The binder, a nanobody, covers a mostly helical surface and its adjoining loops on a Leeuwenhoekiella protein annotated as "response regulator receiver: ATP-binding region, ATPase-like: histidine kinase A, N-terminal". The sequence here may be just one domain of it. All structures and changes in binding come from computation, not measurement.

Target: MIATKEAHILTVDDNPVNLFLINTIVKKILPDAQIYQAKSGTEALEIYNTNTLHLIFMDIKLPDLNGYEVIQLIRKAEQEERTPIIVVSANNSSDPQQAHLIDGYLEKPIKYDALESILAEKL

Starting binder: QVQLVESGGGLVQAGGSLRLSCAASGSDIELRNMGWYRQAPGKQRELVAAIYGGIYIHYADSVKGRFTLSRDNAKNTVYLQMNSLKPEDTAVYYCNVKYRGPYWGQGTQVTVSS

Computed backbone of the complex, before any changes:
């Protein structure tokens, strides 16, 4: 729980509408959150590497890397730490072989109550 | 405590080469995410090259084909070989590693004269 600290949240999606929507809802729920936005897998990795993040929303379809490849690279580098990663998808497109790497799912279209639940549970 | 020390910067003519080194202590770098960033006067720090998860190397478009990132795990050191240097490459170059939070070196100046 980080109720007394500013939450640092990364949202990764190549569609600016989705980034705007998630950012807007998160700011409503957590006005003091620092929100980072990435439009590609490599941009997401750069933000992850230059900041301490508390939660990541990861779209799987990205222009340069598959989102699961990004998650794999993050997990490989973390060793003793585990940043919560939520996969954002239009369908519940889970890959059973990748399930151990992720901490939840957020289904599109993104809804306030679902996002609020995730923030309460993971932060 | 993680510490990074960059070296190898200097003054070079356009078209020349330099090799930057980033020696790490306090953490084994083999699997860590590490990168080279640069900052020119009045500009934001920007990514030059990075290695993620110990295996995936990414280069900024502006340096692809000219710069090569490599590492020597035995020396706990990351290198940036910079070839075909241009005046636009003039900047302070910083090494970073992600170990829980990010750690940065002090920077090394690269100046490319025309």
């Amino acid at each position: 729980m980080i109720a007394t600290k500013e939450a640092h949240i990364l949202t990764v999606d190549d569609n600016p509408v989705n980034l705007f929507l998630i950012n807007t809802i998160v700011k409503k729920i957590l006005p003091d959150a620092q929100i980072y936005q990435a439009k590609s897998g490599t941009e997401a990795l750069e933000i992850y590497n230059t900041n301490t993040l508390h939660l990541i929303f990861m779209d799987i379809k990205l222009p340069d890397l598959n989102g699961y490849e990004v998650i794999q690279l993050i997990r490989k580098a973390e060793q003793e730490e585990r940043t919560p990663i939520i996969v954002v998808s239009a369908n519940n497109s889970s890959d059973p072989q990748q399930a151990h790497l992720i901490d939840g799912y957020l289904e599109k279209p993104i809804k306030y109550d679902a996002l609020e639940s995730i923030l309460a549970e993971k932060l | 405590q993680v510490q990074l020390v960059e070296s190898g910067g200097g003054l070079v003519q356009a078209g020349g080469s330099l090799r930057l080194s980033c020696a790490a202590s306090g953490s084994d770098i083999e699997l860590r995410n590490m990168g080279w960033y640069r900052q020119a006067p009045g500009k934001q720090r920007e990514l030059v090259a990075a290695i993620y998860g110990g295996i995936y190397i990414h280069y900024a478009d502006s340096v692809k084909g000219r710069f090569t990132l490599s590492r020597d795990n035995a020396k706990n050191t990351v290198y940036l070989q910079m070839n075909s240097l241009k005046p636009e490459d003039t900047a302070v170059y910083y090494c970073n590693v992600k170990y829980r939070g990010p750690y940065w070196g002090q920077g090394t100046q690269v100046t490319v004269s025309s």

Numbering runs sequentially along each chain, with no antibody scheme. Every edit is to the binder and is made on the baseline, the best design so far.

## Trial 1: Y52->F + N96->E

Binder Y52 in CDR2 rests against target L45, N49 and L73, while N96 in CDR3 hydrogen-bonds to the backbone of target N49. The variant's affinity probably sinks far below the baseline. No reliable bound arrangement emerges, so either the missing hydroxyl or the new charge could be responsible.

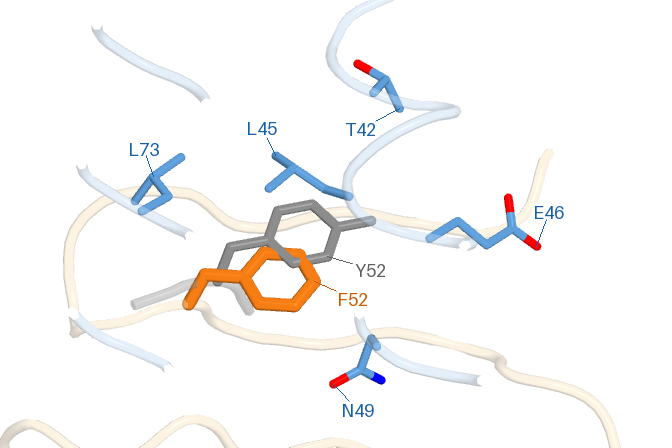
Y52->F near target L45, N49 and L73, with the old side chain gray, the new one orange and target residues blue. Throughout, dashed lines are the polar contacts of just the one model drawn; the text goes by what most predictions agree on, which may be fewer bonds.

## Trial 2: R32->H + G53->S

Binder R32 in CDR1 brushes the target from A77 to E80, and G53 in CDR2 grazes L73, K76 and A77. When these edits are introduced, predicted binding declines. H32 skims only A77 and Q79, and S53 leans on K76. Shorter reach at 32 or crowding at 53 might explain it.

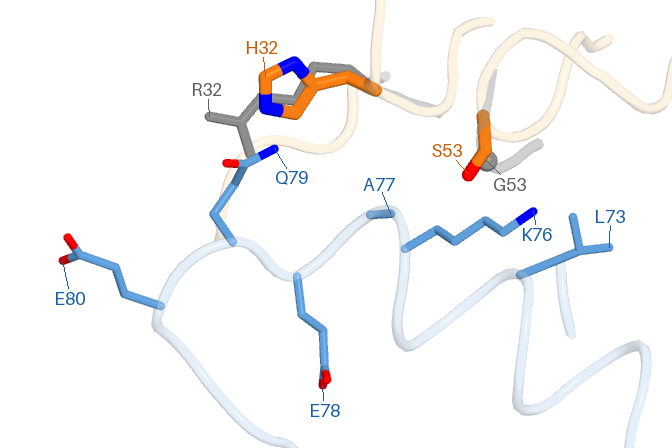
R32->H + G53->S near target L73, K76 and A77 through E80.

## Trial 3: Y56->N

Binder Y56 in CDR2 lies against target L65 and L73. Set against the baseline, the variant is predicted to bind more weakly. N56 only grazes L73, and binder Y52 loses target N49. A small polar amide likely covers these leucines less well than an aromatic ring.

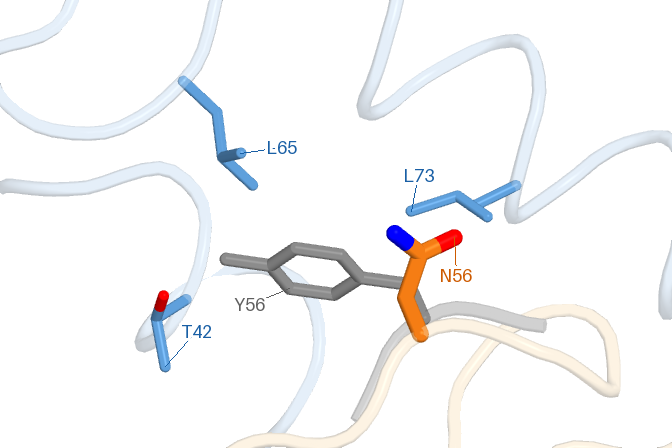
Y56->N near target T42, L65 and L73.

## Trial 4: R32->G + H58->K

Binder R32 lightly contacts target A77 through E80, and H58 in CDR2 sits against T42. Once the edits are in, the modelled interaction weakens. G32 makes no lasting contact and K58 only skims T42, which binder Y56 now meets. Either loss could matter.

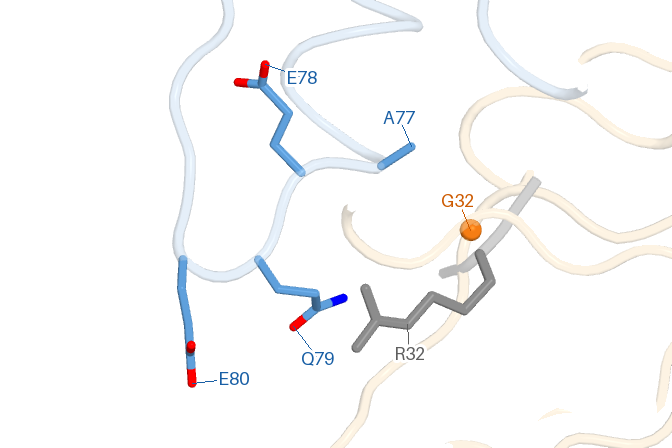
R32->G near target A77 through E80.

## Trial 5: Y52->F + G53->T

Binder Y52 meets target L45, N49 and L73, and G53 lies close to L73, K76 and A77. Our model suggests that the pair greatly hinders recognition of the target. F52 keeps L45 and N49 but loses L73, while T53 presses on L73, K76 and A77. The branched threonine may crowd its aromatic neighbour, though the lost hydroxyl at 52 could also contribute.

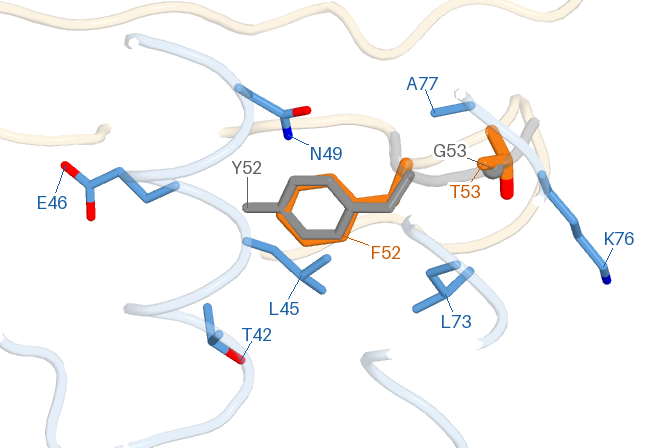
Y52->F + G53->T near target L45, N49, L73, K76 and A77.

## Trial 6: Y56->V

Binder Y56 spans target L65 and L73. The valine variant's affinity probably falls below the baseline. V56 holds L73 but misses L65, and binder Y52 again loses target N49. Together with trial 3, this suggests that the position needs tyrosine's size as well as a nonpolar face.

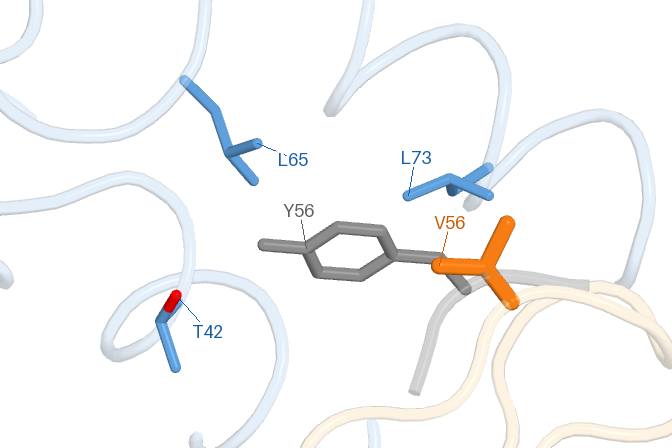
Y56->V near target T42, L65 and L73.

## Trial 7: Y52->W + P102->S

Binder Y52 contacts target L45, N49 and L73, and P102 in CDR3 rests on T50 and N51. With these edits, computed binding declines. W52 meets T42 and L45, leaving N49 and L73. S102 keeps T50 and hydrogen-bonds to the N49 backbone, but loses N51. The larger ring may fit poorly, or the loop may miss proline's rigidity.

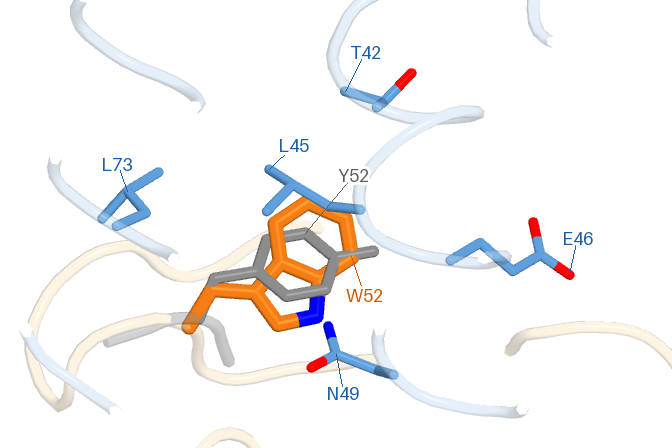
Y52->W near target T42, L45, N49 and L73.

## Trial 8: Y99->F

Binder Y99 in CDR3 just reaches target E80. Variant and baseline are predicted to bind about the same, and the edit is not kept. F99 has no persistent target contact, so the hydroxyl seems to contribute little.

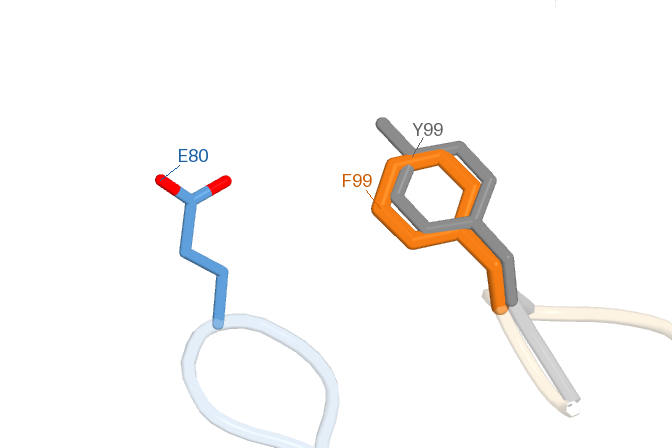
Y99->F near target E80.

## Trial 9: R32->A + N33->T

Binder R32 skims target A77 through E80, while N33 in CDR1 lies against N49 and hydrogen-bonds to it. Once both are replaced, the predicted interaction persists largely unaltered, and the baseline stands. A32 grazes K76 and A77, and T33 touches N49 without the hydrogen bond. Binder Y56 picks up target T42 and Y99 picks up Q79, perhaps offsetting the losses.

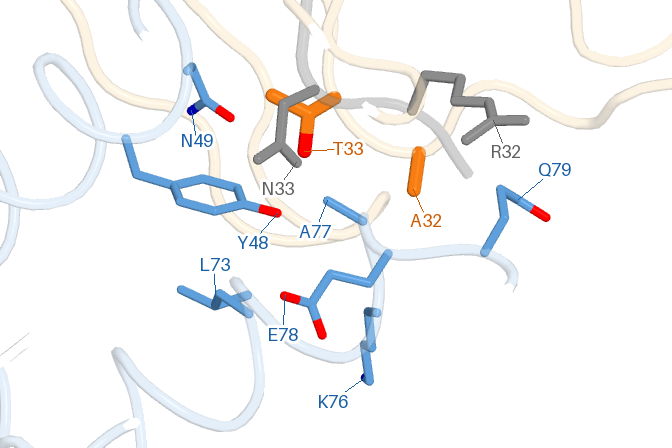
R32->A + N33->T near target N49, K76, A77 and Q79.

## Trial 10: Y52->M + R100->K

Binder Y52 rests on target L45, N49 and L73, and R100 in CDR3 brushes T52, E80 and E81. Our model suggests that these edits severely hinder recognition. The binder cannot be placed with confidence. Every replacement of Y52 has fared poorly, which hints that tyrosine matters, but each came with a second edit.

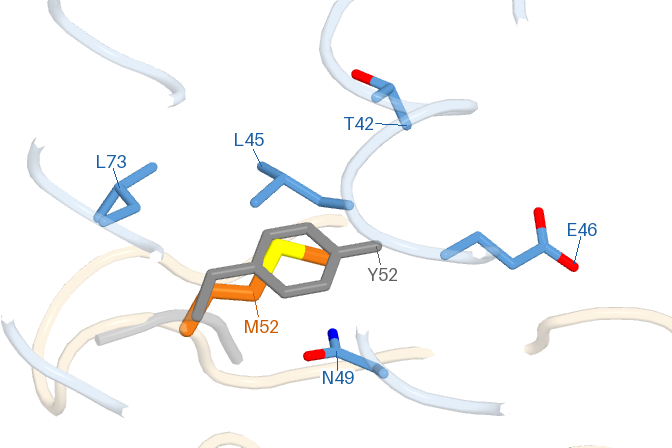
Y52->M near target L45, N49 and L73.

## Trial 11: G53->N + K98->M

Binder G53 grazes target L73, K76 and A77. K98 in CDR3 lies along target Y48 and N49 and hydrogen-bonds to the backbone of Y48 and N51. The variant's affinity probably drops far below the baseline. There is no dependable complex to inspect. Methionine lacks the amine that donates those bonds, and asparagine may crowd position 53.

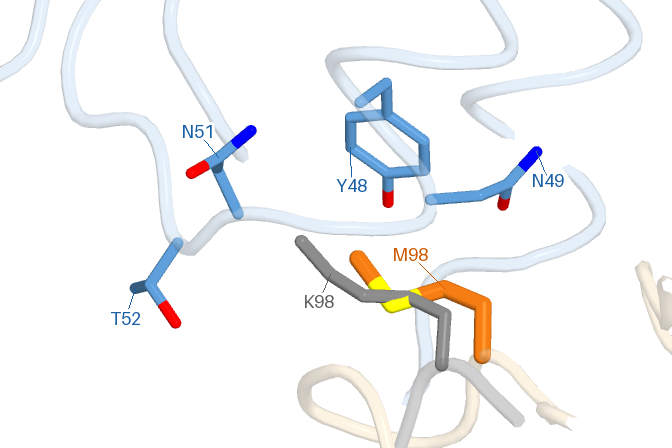
K98->M near target Y48, N49 and N51.

## Trial 12: L31->T

Binder L31 in CDR1 makes glancing contact with target K76, A77 and Q79. When threonine is introduced, predicted binding improves, and the variant becomes the baseline. T31 settles against K76 and hydrogen-bonds to Q79. A small hydroxyl-bearing residue likely suits this polar helix end better than leucine.

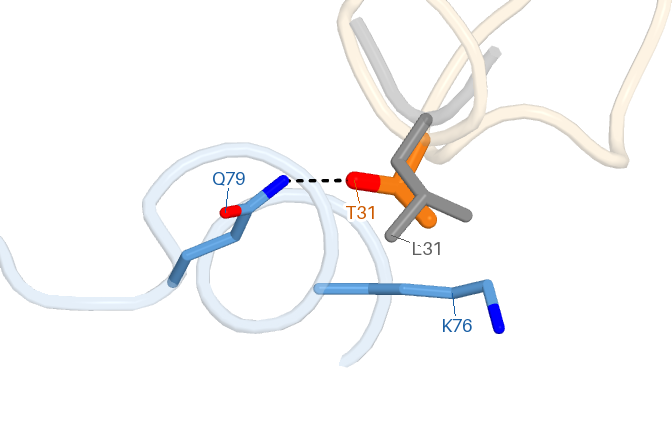
L31->T near target K76 and Q79.

## Trial 13: Y56->I + K98->S

Binder Y56 covers target L65 and L73, and K98 bonds to the backbone of Y48 and N51. Compared with the baseline, the variant is expected to bind far more weakly. Its position on the target is uncertain. Isoleucine probably covers less than tyrosine, and serine is likely too short to stand in for lysine.

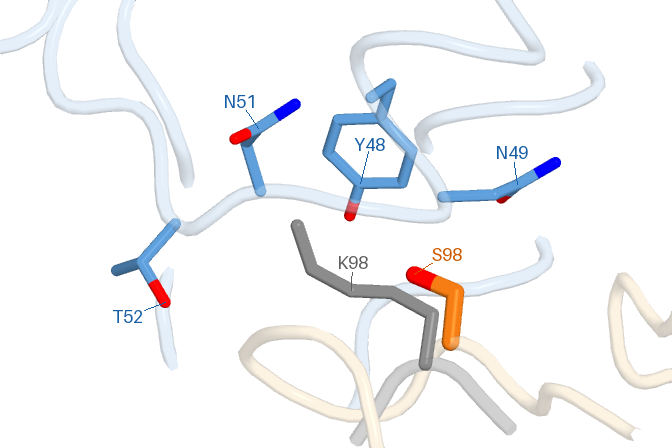
K98->S near target Y48, N49 and N51.

## Trial 14: N33->S + I55->E

Binder N33 hydrogen-bonds to target N49, and I55 in CDR2 sits against L73 and K76. Once these edits are made, the modelled interaction strengthens, and both carry forward. E55 keeps isoleucine's contacts and adds a salt bridge to K76. S33 only brushes N49 and A77, and binder Y52 loses target L73. The charge pair plausibly outweighs those losses, though neither edit is tested alone.

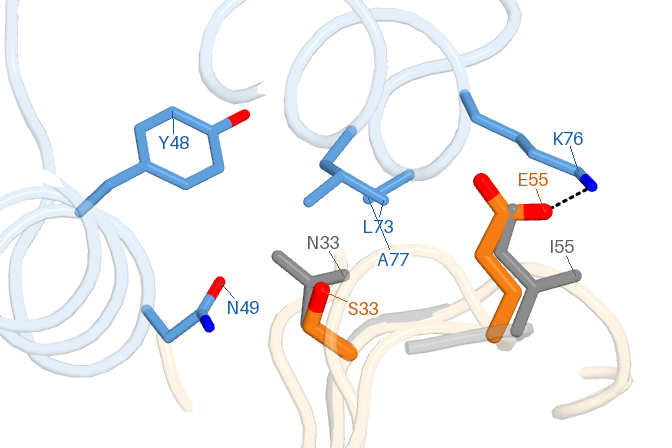
N33->S + I55->E near target N49, L73, K76 and A77.

## Trial 15: S33->N + Y99->E

Binder S33 lightly touches target N49 and A77, while Y99 now has no regular partner. Our model suggests that the pair enhances recognition, making this the new baseline. The restored N33 regains its hydrogen bond to N49, and E99 skims E81.

Binder R32 takes over from R100 in a salt bridge to target E81. Binder Y37 and Y52 gain hydrogen bonds to target E46, though Y52 leaves N49. The added polar bonds may explain the gain, but the edits cannot be credited separately.

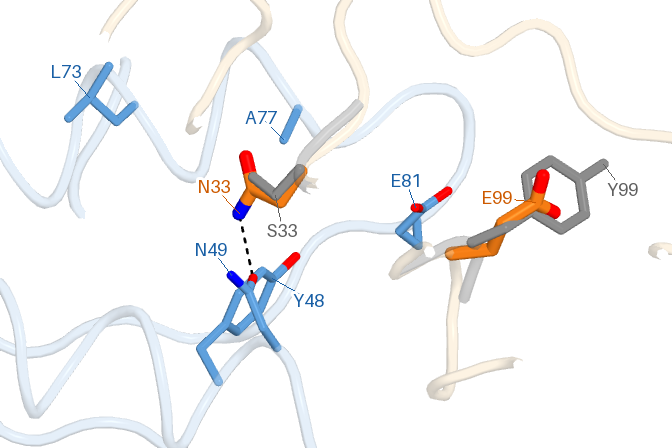
S33->N + Y99->E near target N49, A77 and E81.

## Trial 16: E30->G + G101->R

Binder E30 in CDR1 has no lasting target contact, and G101 in CDR3 grazes target T52. The variant's affinity probably rises above the baseline, which it replaces. G30 and R101 make much the same contacts as before. Binder R100 returns to target E81, while R32 loses a hydrogen bond to Q79 and K98 loses its bond to the Y48 backbone. The contacts do not explain the gain, though a more positive binder may suit the target's acidic E78 to E81 loop.

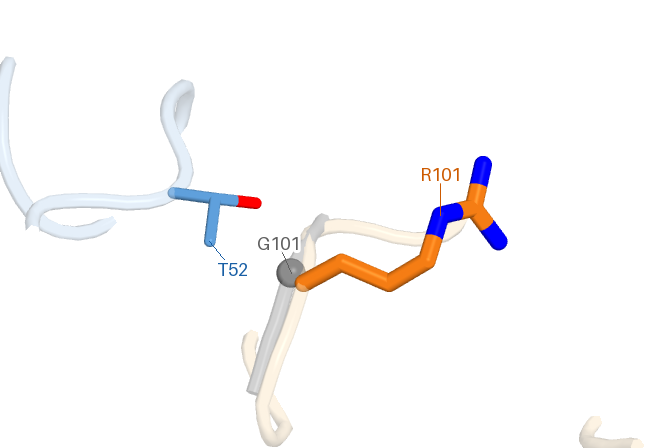
G101->R near target T52.

## Trial 17: T31->S + H58->K

Binder T31 now hydrogen-bonds to the backbone of target K76, and H58 rests on T42. When both are changed, predicted binding declines, so neither edit is kept. S31 merely brushes K76 and A77. K58 stays on T42, joined by binder Y56, and R100 leaves target E81. Threonine's methyl may help orient its hydroxyl, but H58->K also appears in the weaker variant of trial 4.

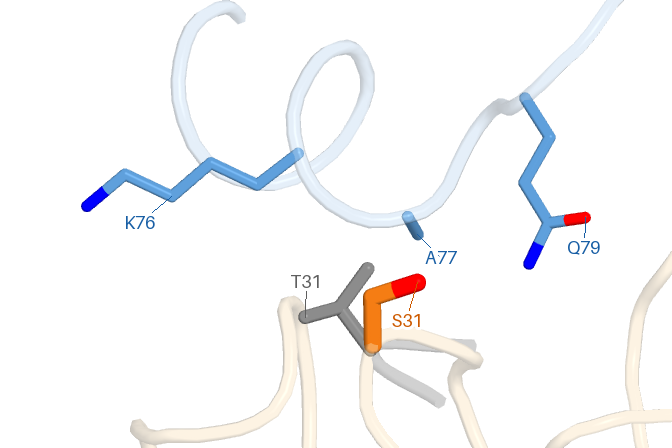
T31->S near target K76, A77 and Q79.

## What the target wants

The best design comes from trial 16 and carries E30->G + L31->T + I55->E + Y99->E + G101->R. It is predicted to bind far better than the start, with a confidently modelled interface.

Final binder: QVQLVESGGGLVQAGGSLRLSCAASGSDIGTRNMGWYRQAPGKQRELVAAIYGGEYIHYADSVKGRFTLSRDNAKNTVYLQMNSLKPEDTAVYYCNVKERRPYWGQGTQVTVSS

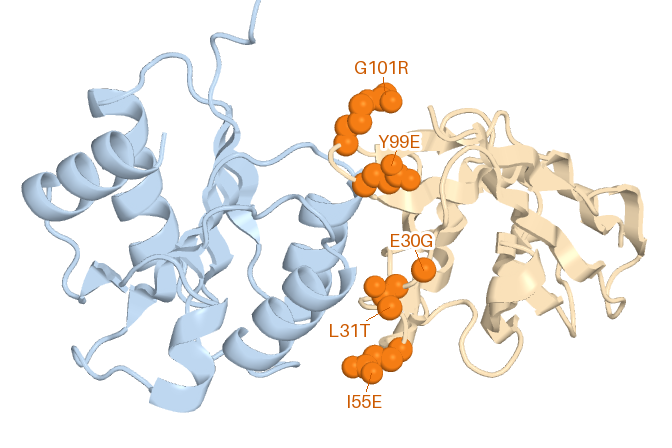
The final complex, with the target pale blue, the binder pale orange and side chains that differ from the start as orange spheres.

The predictions favor aromatic cover for the target's leucines: binder Y52 on L45 and L73, and Y56 on L65 and L73. Around target N49 they favor the hydrogen-bonding N33 and N96 and the long K98. Binder Y37, P102 and W104 enclose target T50, while L47 meets E46 and H58 meets T42.

At the polar edge, they favor threonine at binder 31 to bond with the backbone of target K76, and glutamate at 55 to pair with that lysine's charge. Binder R32 and R100 face target E81.

They argue most directly against small side chains at binder 56. Replacing Y52 or K98, enlarging G53 and putting lysine at 58 also look unfavorable, although that evidence comes only from paired edits.